An arginine sits in a loop just past an exposed strand of the target, flanked by a glutamine and a nearby lysine. The target is a ChsH2 C-terminal OB-fold domain-containing protein from Pseudomonadota, possibly just one domain of it, and the binder is a 65-residue minibinder. Every structure and every effect on binding here is a computed estimate, and none has been measured.

Target: MTETPETSGGPEATFQAYLAEGRFMLQRSRSSGTFVFYPRRLAPGSGADDLEWVEASGRGTVYSTTVVRQRPDKGGDYNVALIDLEEGPRMMSRVTGLAPDQVRIGMAVEAEIGAIDGKTAILFRPA

Starting binder: EDEEEVDEFVEMAERAVEEAEDEDAILEFDMPLASGRRVTLRIPIANATSPRLRSFFRQAIRSNQ

Folding the sequences together gives this model.
Amino acid sequence: MTETPETSGGPEATFQAYLAEGRFMLQRSRSSGTFVFYPRRLAPGSGADDLEWVEASGRGTVYSTTVVRQRPDKGGDYNVALIDLEEGPRMMSRVTGLAPDQVRIGMAVEAEIGAIDGKTAILFRPA
Amino acid sequence: EDEEEVDEFVEMAERAVEEAEDEDAILEFDMPLASGRRVTLRIPIANATSPRLRSFFRQAIRSNQ
């Protein structure tokens, strides 16, 4: 069982509070068992107020991948990818820990907590 | 036809455009097709406006069906 942090904000603030604790959490509908990403108050489709926070496995698979090709003095190349989480949701993130153009569709990846532009975020590394 | 898939790719491309620091950046996409085939697109950031992105992705999907 995962205790929910006390927050004065909505689901996004709660998700960020979990990240600050070093935890990657997803929401799951109690009635359907369906996992949800992009934090929200109500289950998509049904509109039910039955979402609970569940720790993510952190495992996923690259669904699609993009390399942003940039000059080195502008920050160089980086990856942006769509990740299919083991639990079902698809999320946009970056794959790190290898050259950006070595990321492949179908590659197994594992989540880590990092930062994009100084903001805490979930990133992925080759599993 | 495959407008939901196009929407996902456009959103990913638009995020990449927003984050790019190089105005001459090139976006290189690898994406799966429903047929099981894969396609690679190269889109200069200058051409990465929403209507052009949709056109690029639609054309790529049709050409590789």

The binder's first strand pairs with the target's strand around Thr65 to Arg69. Its first helix lies across the target's Val80, Leu82 and Met92, and the loop between helix and strand meets that arginine, Arg71. Each step makes its substitutions in the current lead, initially the starting binder, and is compared with it.

With isoleucine in place of Glu11, the predicted affinity for the target holds steady. Either side chain on the binder's first helix only grazes the target's Met92, so the added hydrophobic surface seems to find little to cover. The substitution is dropped.

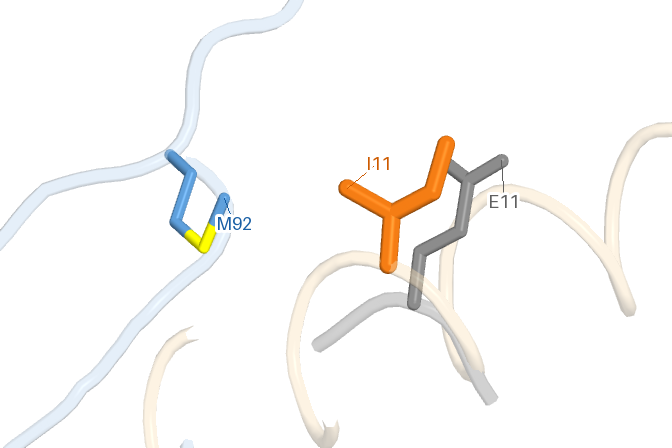
Isoleucine in place of Glu11 beside the target's Met92, with the old side chain gray, the new one orange and target residues blue. In every panel, a dashed line is a polar contact in that particular model; only those that persist from model to model count as bonds in the text.

The variant with aspartate in place of Glu8 is predicted to bind neither more strongly nor more weakly. The shorter acid, on the same helix, keeps the salt bridge with the target's Arg90 and also rests against Leu82. The bridge apparently tolerates either length, and Glu8 stays.

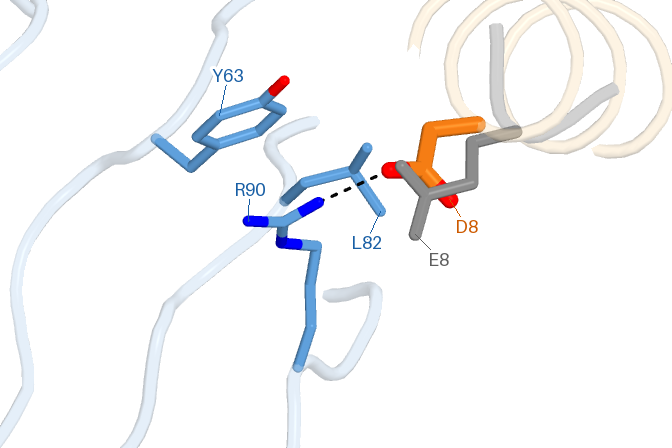
Aspartate in place of Glu8, with the target's Tyr63, Leu82 and Arg90.

Methionine in place of Arg38 probably makes no difference to modelled binding. From the binder's second strand, both residues lean on the target's Ile105, a contact that seems to need a long side chain more than a charge. The current lead is unchanged.

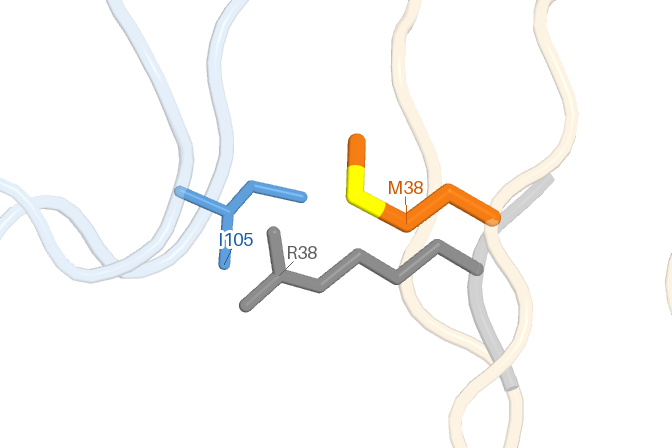
Methionine in place of Arg38, next to the target's Ile105.

With glutamate in place of Asp22, the target is predicted to be engaged less well. In the binder's loop, the aspartate lies against the target's Gln70, Arg71 and Lys74. Its backbone hydrogen-bonds to Gln70, while its side chain forms both a salt bridge with Arg71 and a hydrogen bond to that residue's backbone. The variant cannot be placed reliably, so it is only an inference that the extra carbon upsets this close fit. Asp22 stays.

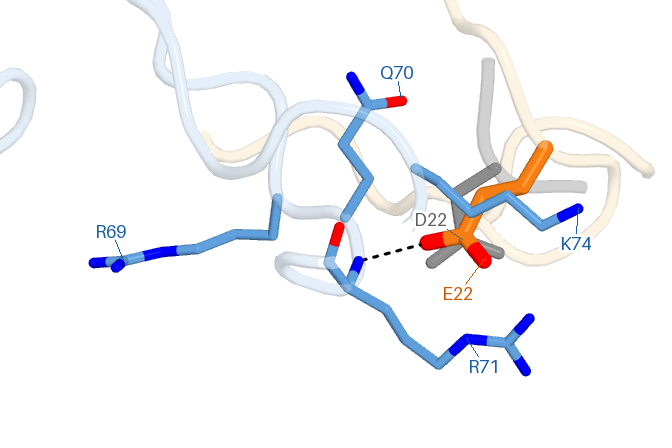
Glutamate in place of Asp22, with the target's Arg69, Gln70, Arg71 and Lys74.

Owing to aspartate in place of Glu21 and valine in place of Ala25, the modelled complex weakens. In the current lead, Glu21 bonds through its backbone to the target's Gln70 and rests on Lys74, while Ala25 brushes Val68, Arg69 and Gln70. The variant's position on the target is uncertain, so neither loop substitution can be singled out. Both are dropped.

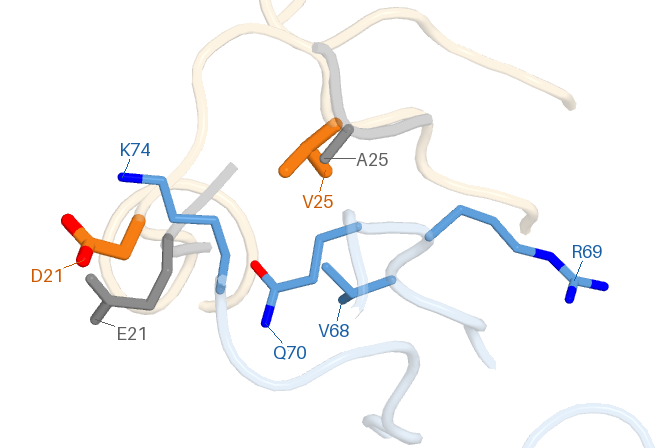
Aspartate in place of Glu21 and valine in place of Ala25, with the target's Val68, Arg69, Gln70 and Lys74.

With lysine in place of Glu21, the predicted affinity rises. The contacts with the target's Gln70 and Lys74 survive, and the new amine makes a salt bridge with its Asp117. Although much of this site is basic, position 21 can reach an acid, which plausibly explains why reversing the charge helps. This variant becomes the current lead.

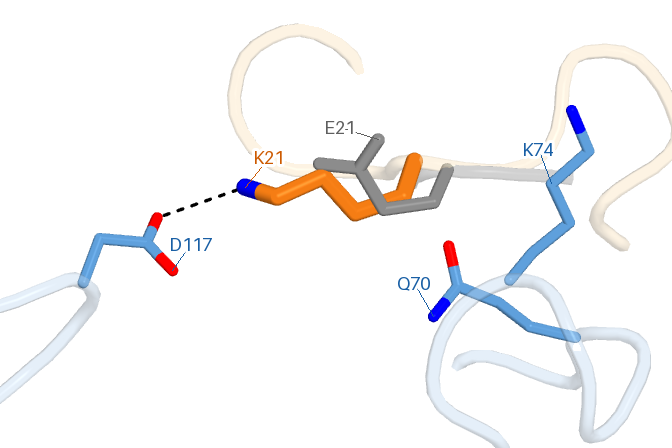
Lysine in place of Glu21, with the target's Gln70, Lys74 and Asp117.

The variant with isoleucine in place of Met31 and lysine in place of Pro32 is predicted to be the stronger binder. On the binder's first strand, Ile31 settles against the target's Ser64, which methionine hardly reached. Lys32 still lies on the target's Tyr63 and Ile105 and adds backbone hydrogen bonds to Tyr63 and Ser64. Proline has no amide hydrogen to donate, so removing it may free the strand to bond further, though the two substitutions cannot be separated. Some contacts lapse, including a salt bridge from the binder's Glu23 to the target's Arg71. Both substitutions are carried forward.

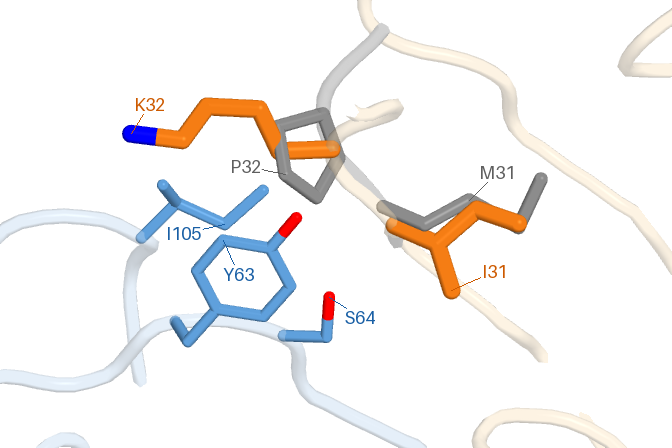
Isoleucine in place of Met31 and lysine in place of Pro32, with the target's Tyr63, Ser64 and Ile105.

Proline in place of Ala20, together with methionine in place of Glu28, probably impairs modelled binding severely. The loop loses its backbone hydrogen bond to the target's Tyr78, as expected if proline removes the donor. On the strand, Met28 still pairs with the target's Val67 and lies along Arg69, but gives up the salt bridge to that arginine. Either loss could matter, and both substitutions are discarded.

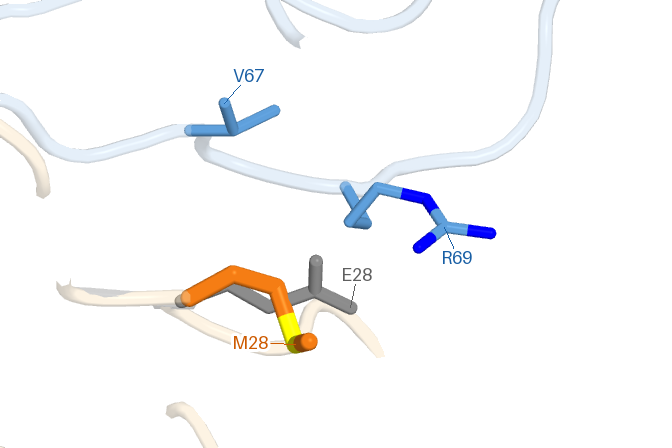
Methionine in place of Glu28, with the target's Val67 and Arg69.

With glutamine in place of Lys21 and lysine in place of Glu28, the target is predicted to be engaged less well. Gln21 keeps the contacts with the target's Gln70 and Lys74 but loses the bridge to Asp117. Lys28 preserves the strand pairing, yet sets a positive charge beside the target's Arg69, where an acid was. Both changes look electrostatically unfavorable, in unknown proportion, and neither is kept.

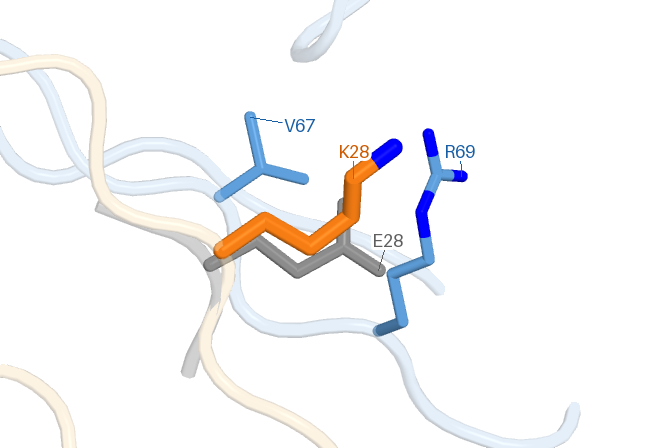
Lysine in place of Glu28, with the target's Val67 and Arg69.

Owing to arginine in place of Glu11 and lysine in place of Ala34, the modelled complex strengthens. Like their predecessors, Arg11 on the helix only skims the target's Met92, and Lys34 in a loop only skims its Tyr63. Elsewhere, the binder's Glu19 comes to rest on the target's Tyr78, and its Asp30 on Ile105. The contacts offer no clear explanation for the gain. Both substitutions join the current lead.

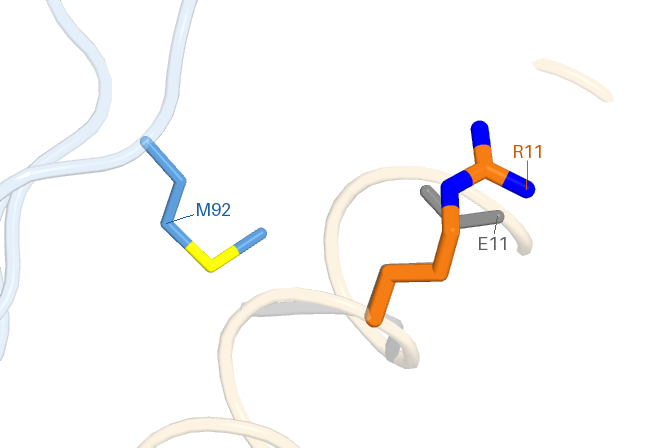
Arginine in place of Glu11, near the target's Met92.

With alanine in place of Ser63, the predicted affinity is essentially unchanged. This position on the binder's second helix has no lasting contact with the target in either form, so the hydroxyl is presumably dispensable. The substitution is not retained.

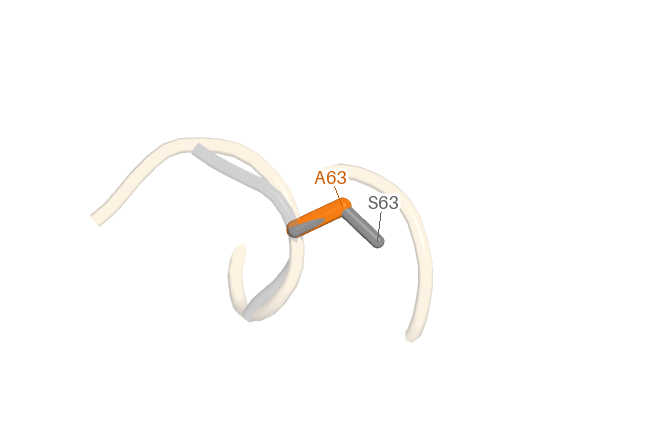
Alanine in place of the binder's Ser63, with no target residue close enough to draw.

The variant with glutamine in place of Asp22 and leucine in place of Asp30 is predicted to be a much weaker binder. Gln22 keeps the hydrogen bonds and packing against the target's loop, but a neutral amide cannot form the salt bridge with Arg71. Leu30 maintains the backbone pairing with the target's Thr65 and lies against both Thr65 and Ile105. The missing charge at position 22 is the more visible loss, though the leucine may contribute. Both are dropped.

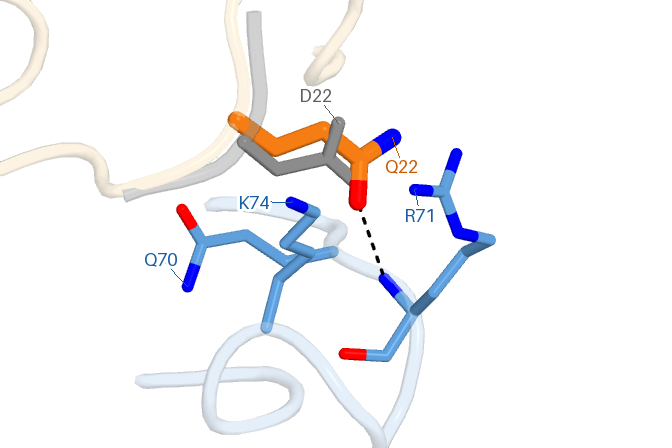
Glutamine in place of Asp22, with the target's Gln70, Arg71 and Lys74.

Histidine in place of Asp2, along with asparagine in place of Asp30, probably leaves modelled binding as it is. The binder's position 2 stays clear of the target. Asn30 slips off the target's Ile105 but holds the backbone pairing with Thr65, suggesting that the charge at position 30 matters little. The current lead stands.

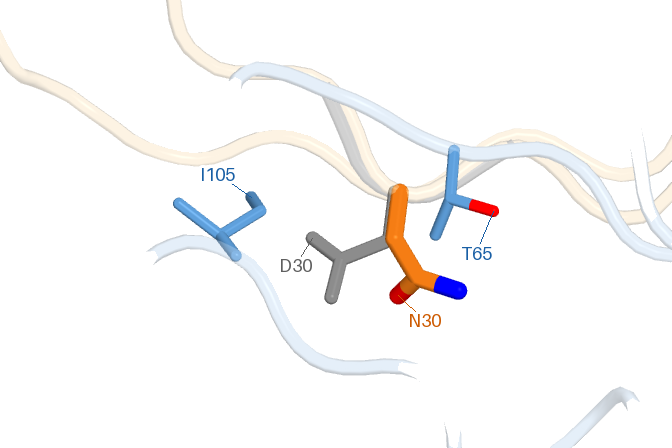
Asparagine in place of Asp30, with the target's Thr65 and Ile105.

With phenylalanine in place of Glu19, the target is predicted to be engaged far less well. At the end of the binder's first helix, the ring rests on the target's Tyr78 as glutamate did, but the salt bridge with Arg94 is gone. The bridge from the binder's Lys21 to the target's Asp117 also disappears, as does some packing by the binder's Phe9 and Ile31. The acid seems to steady more than its own contact, and Glu19 stays.

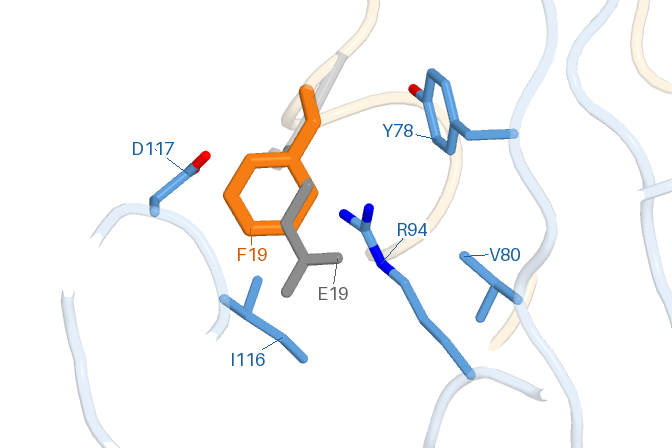
Phenylalanine in place of Glu19, with the target's Tyr78, Val80, Arg94, Ile116 and Asp117.

Glutamine in place of Glu1 leaves the modelled complex as stable as before. Neither residue at the binder's tip makes sustained contact with the target, which likely explains the indifference. The substitution is set aside.

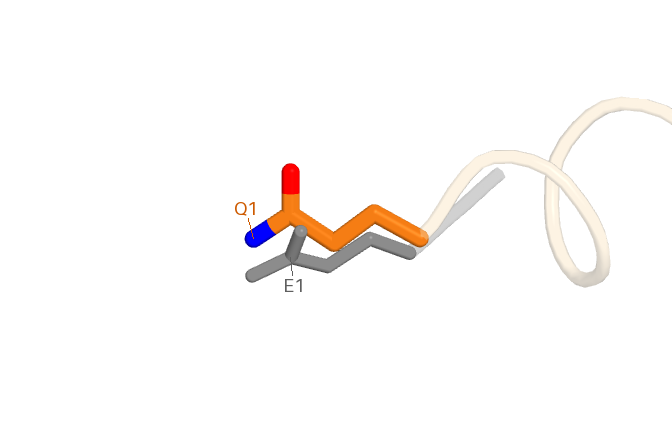
Glutamine in place of Glu1, with no target residue within drawing range.

With aspartate in place of Glu28 and leucine in place of Lys32, the predicted affinity holds steady. Asp28 preserves the strand pairing and the salt bridge to the target's Arg69, and adds a backbone hydrogen bond to Thr66. Leu32 reproduces the lysine's backbone bonds and packing. Position 28 thus appears to accept either acid, and position 32 seems not to need a charge. Neither is carried forward.

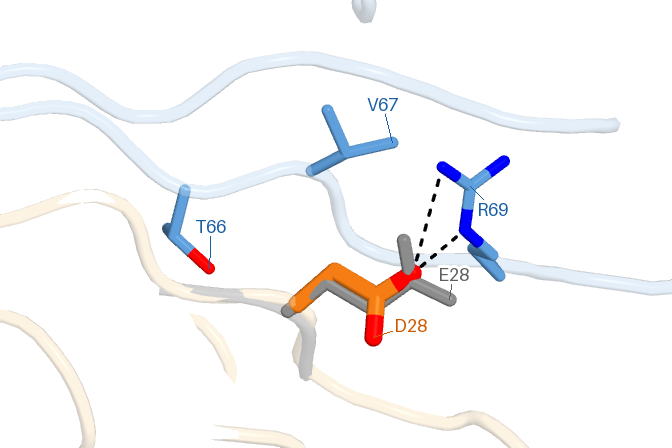
Aspartate in place of Glu28, with the target's Thr66, Val67 and Arg69.

The variant with tyrosine in place of Glu8 and asparagine in place of Asp22 is predicted to bind far more weakly. These substitutions remove the acids that pair with the target's Arg90 and Arg71, respectively. That is a plausible cause, but with no dependable placement of the variant, the new contacts and each substitution's share are unknown. Both are discarded.

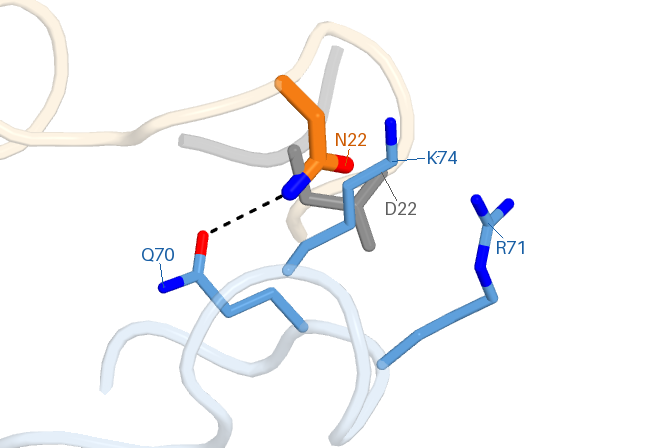
Asparagine in place of Asp22, with the target's Gln70, Arg71 and Lys74.

Glutamate in place of Asp22, now made in the current lead, probably impairs modelled binding severely. The longer acid keeps the packing, the salt bridge with the target's Arg71 and the hydrogen bond to its backbone, but the backbone bond to Gln70 is lost. Charge alone therefore seems insufficient, and the extra length may push the binder's loop out of position. Asp22 is retained.

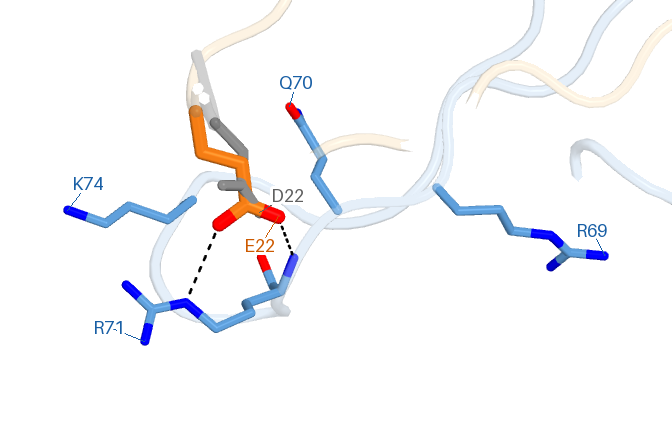
Glutamate in place of Asp22, among the target's Arg69, Gln70, Arg71 and Lys74.

The best design overall carries arginine in place of Glu11, lysine in place of Glu21, isoleucine in place of Met31, lysine in place of Pro32 and lysine in place of Ala34. It is predicted to bind far better than the starting binder, and its interface is modelled with confidence.

Final binder: EDEEEVDEFVRMAERAVEEAKDEDAILEFDIKLKSGRRVTLRIPIANATSPRLRSFFRQAIRSNQ

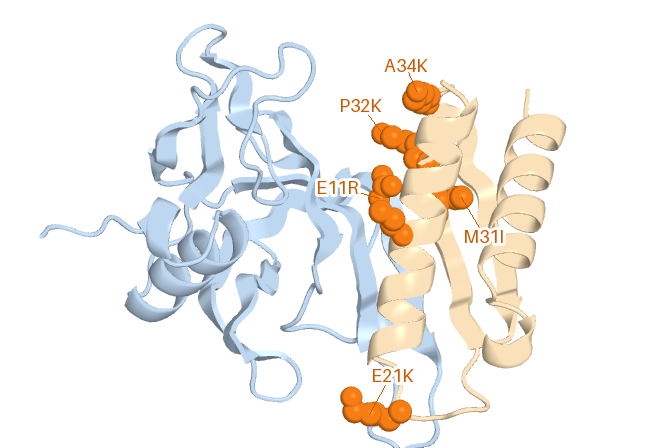
The whole final complex, with the target pale blue, the binder pale orange and the side chains that differ from the start as orange spheres.

For this target, the predictions favor a binder that meets its arginines with acids: aspartate specifically at position 22 for Arg71, glutamate at 19 for Arg94, and either acid at 8 for Arg90 and at 28 for Arg69. The binder's position 21 favors lysine, which reaches the target's Asp117.

They also favor backbone pairing through the binder's positions 26, 28 and 30, continued by hydrogen bonds from a non-proline residue at 32, with Ile31 against the target's Ser64. The binder's Phe9 and Met12, never varied, cover the hydrophobic patch around the target's Leu82. Basic residues at 11 and 34 are favored as a pair, for unclear reasons.

The changes to avoid are lengthening Asp22 and putting phenylalanine at 19. On the less certain evidence of paired substitutions, the predictions also argue against removing the acid at 8, 22 or 28, and against proline at 20, where the binder's backbone bonds to the target's Tyr78.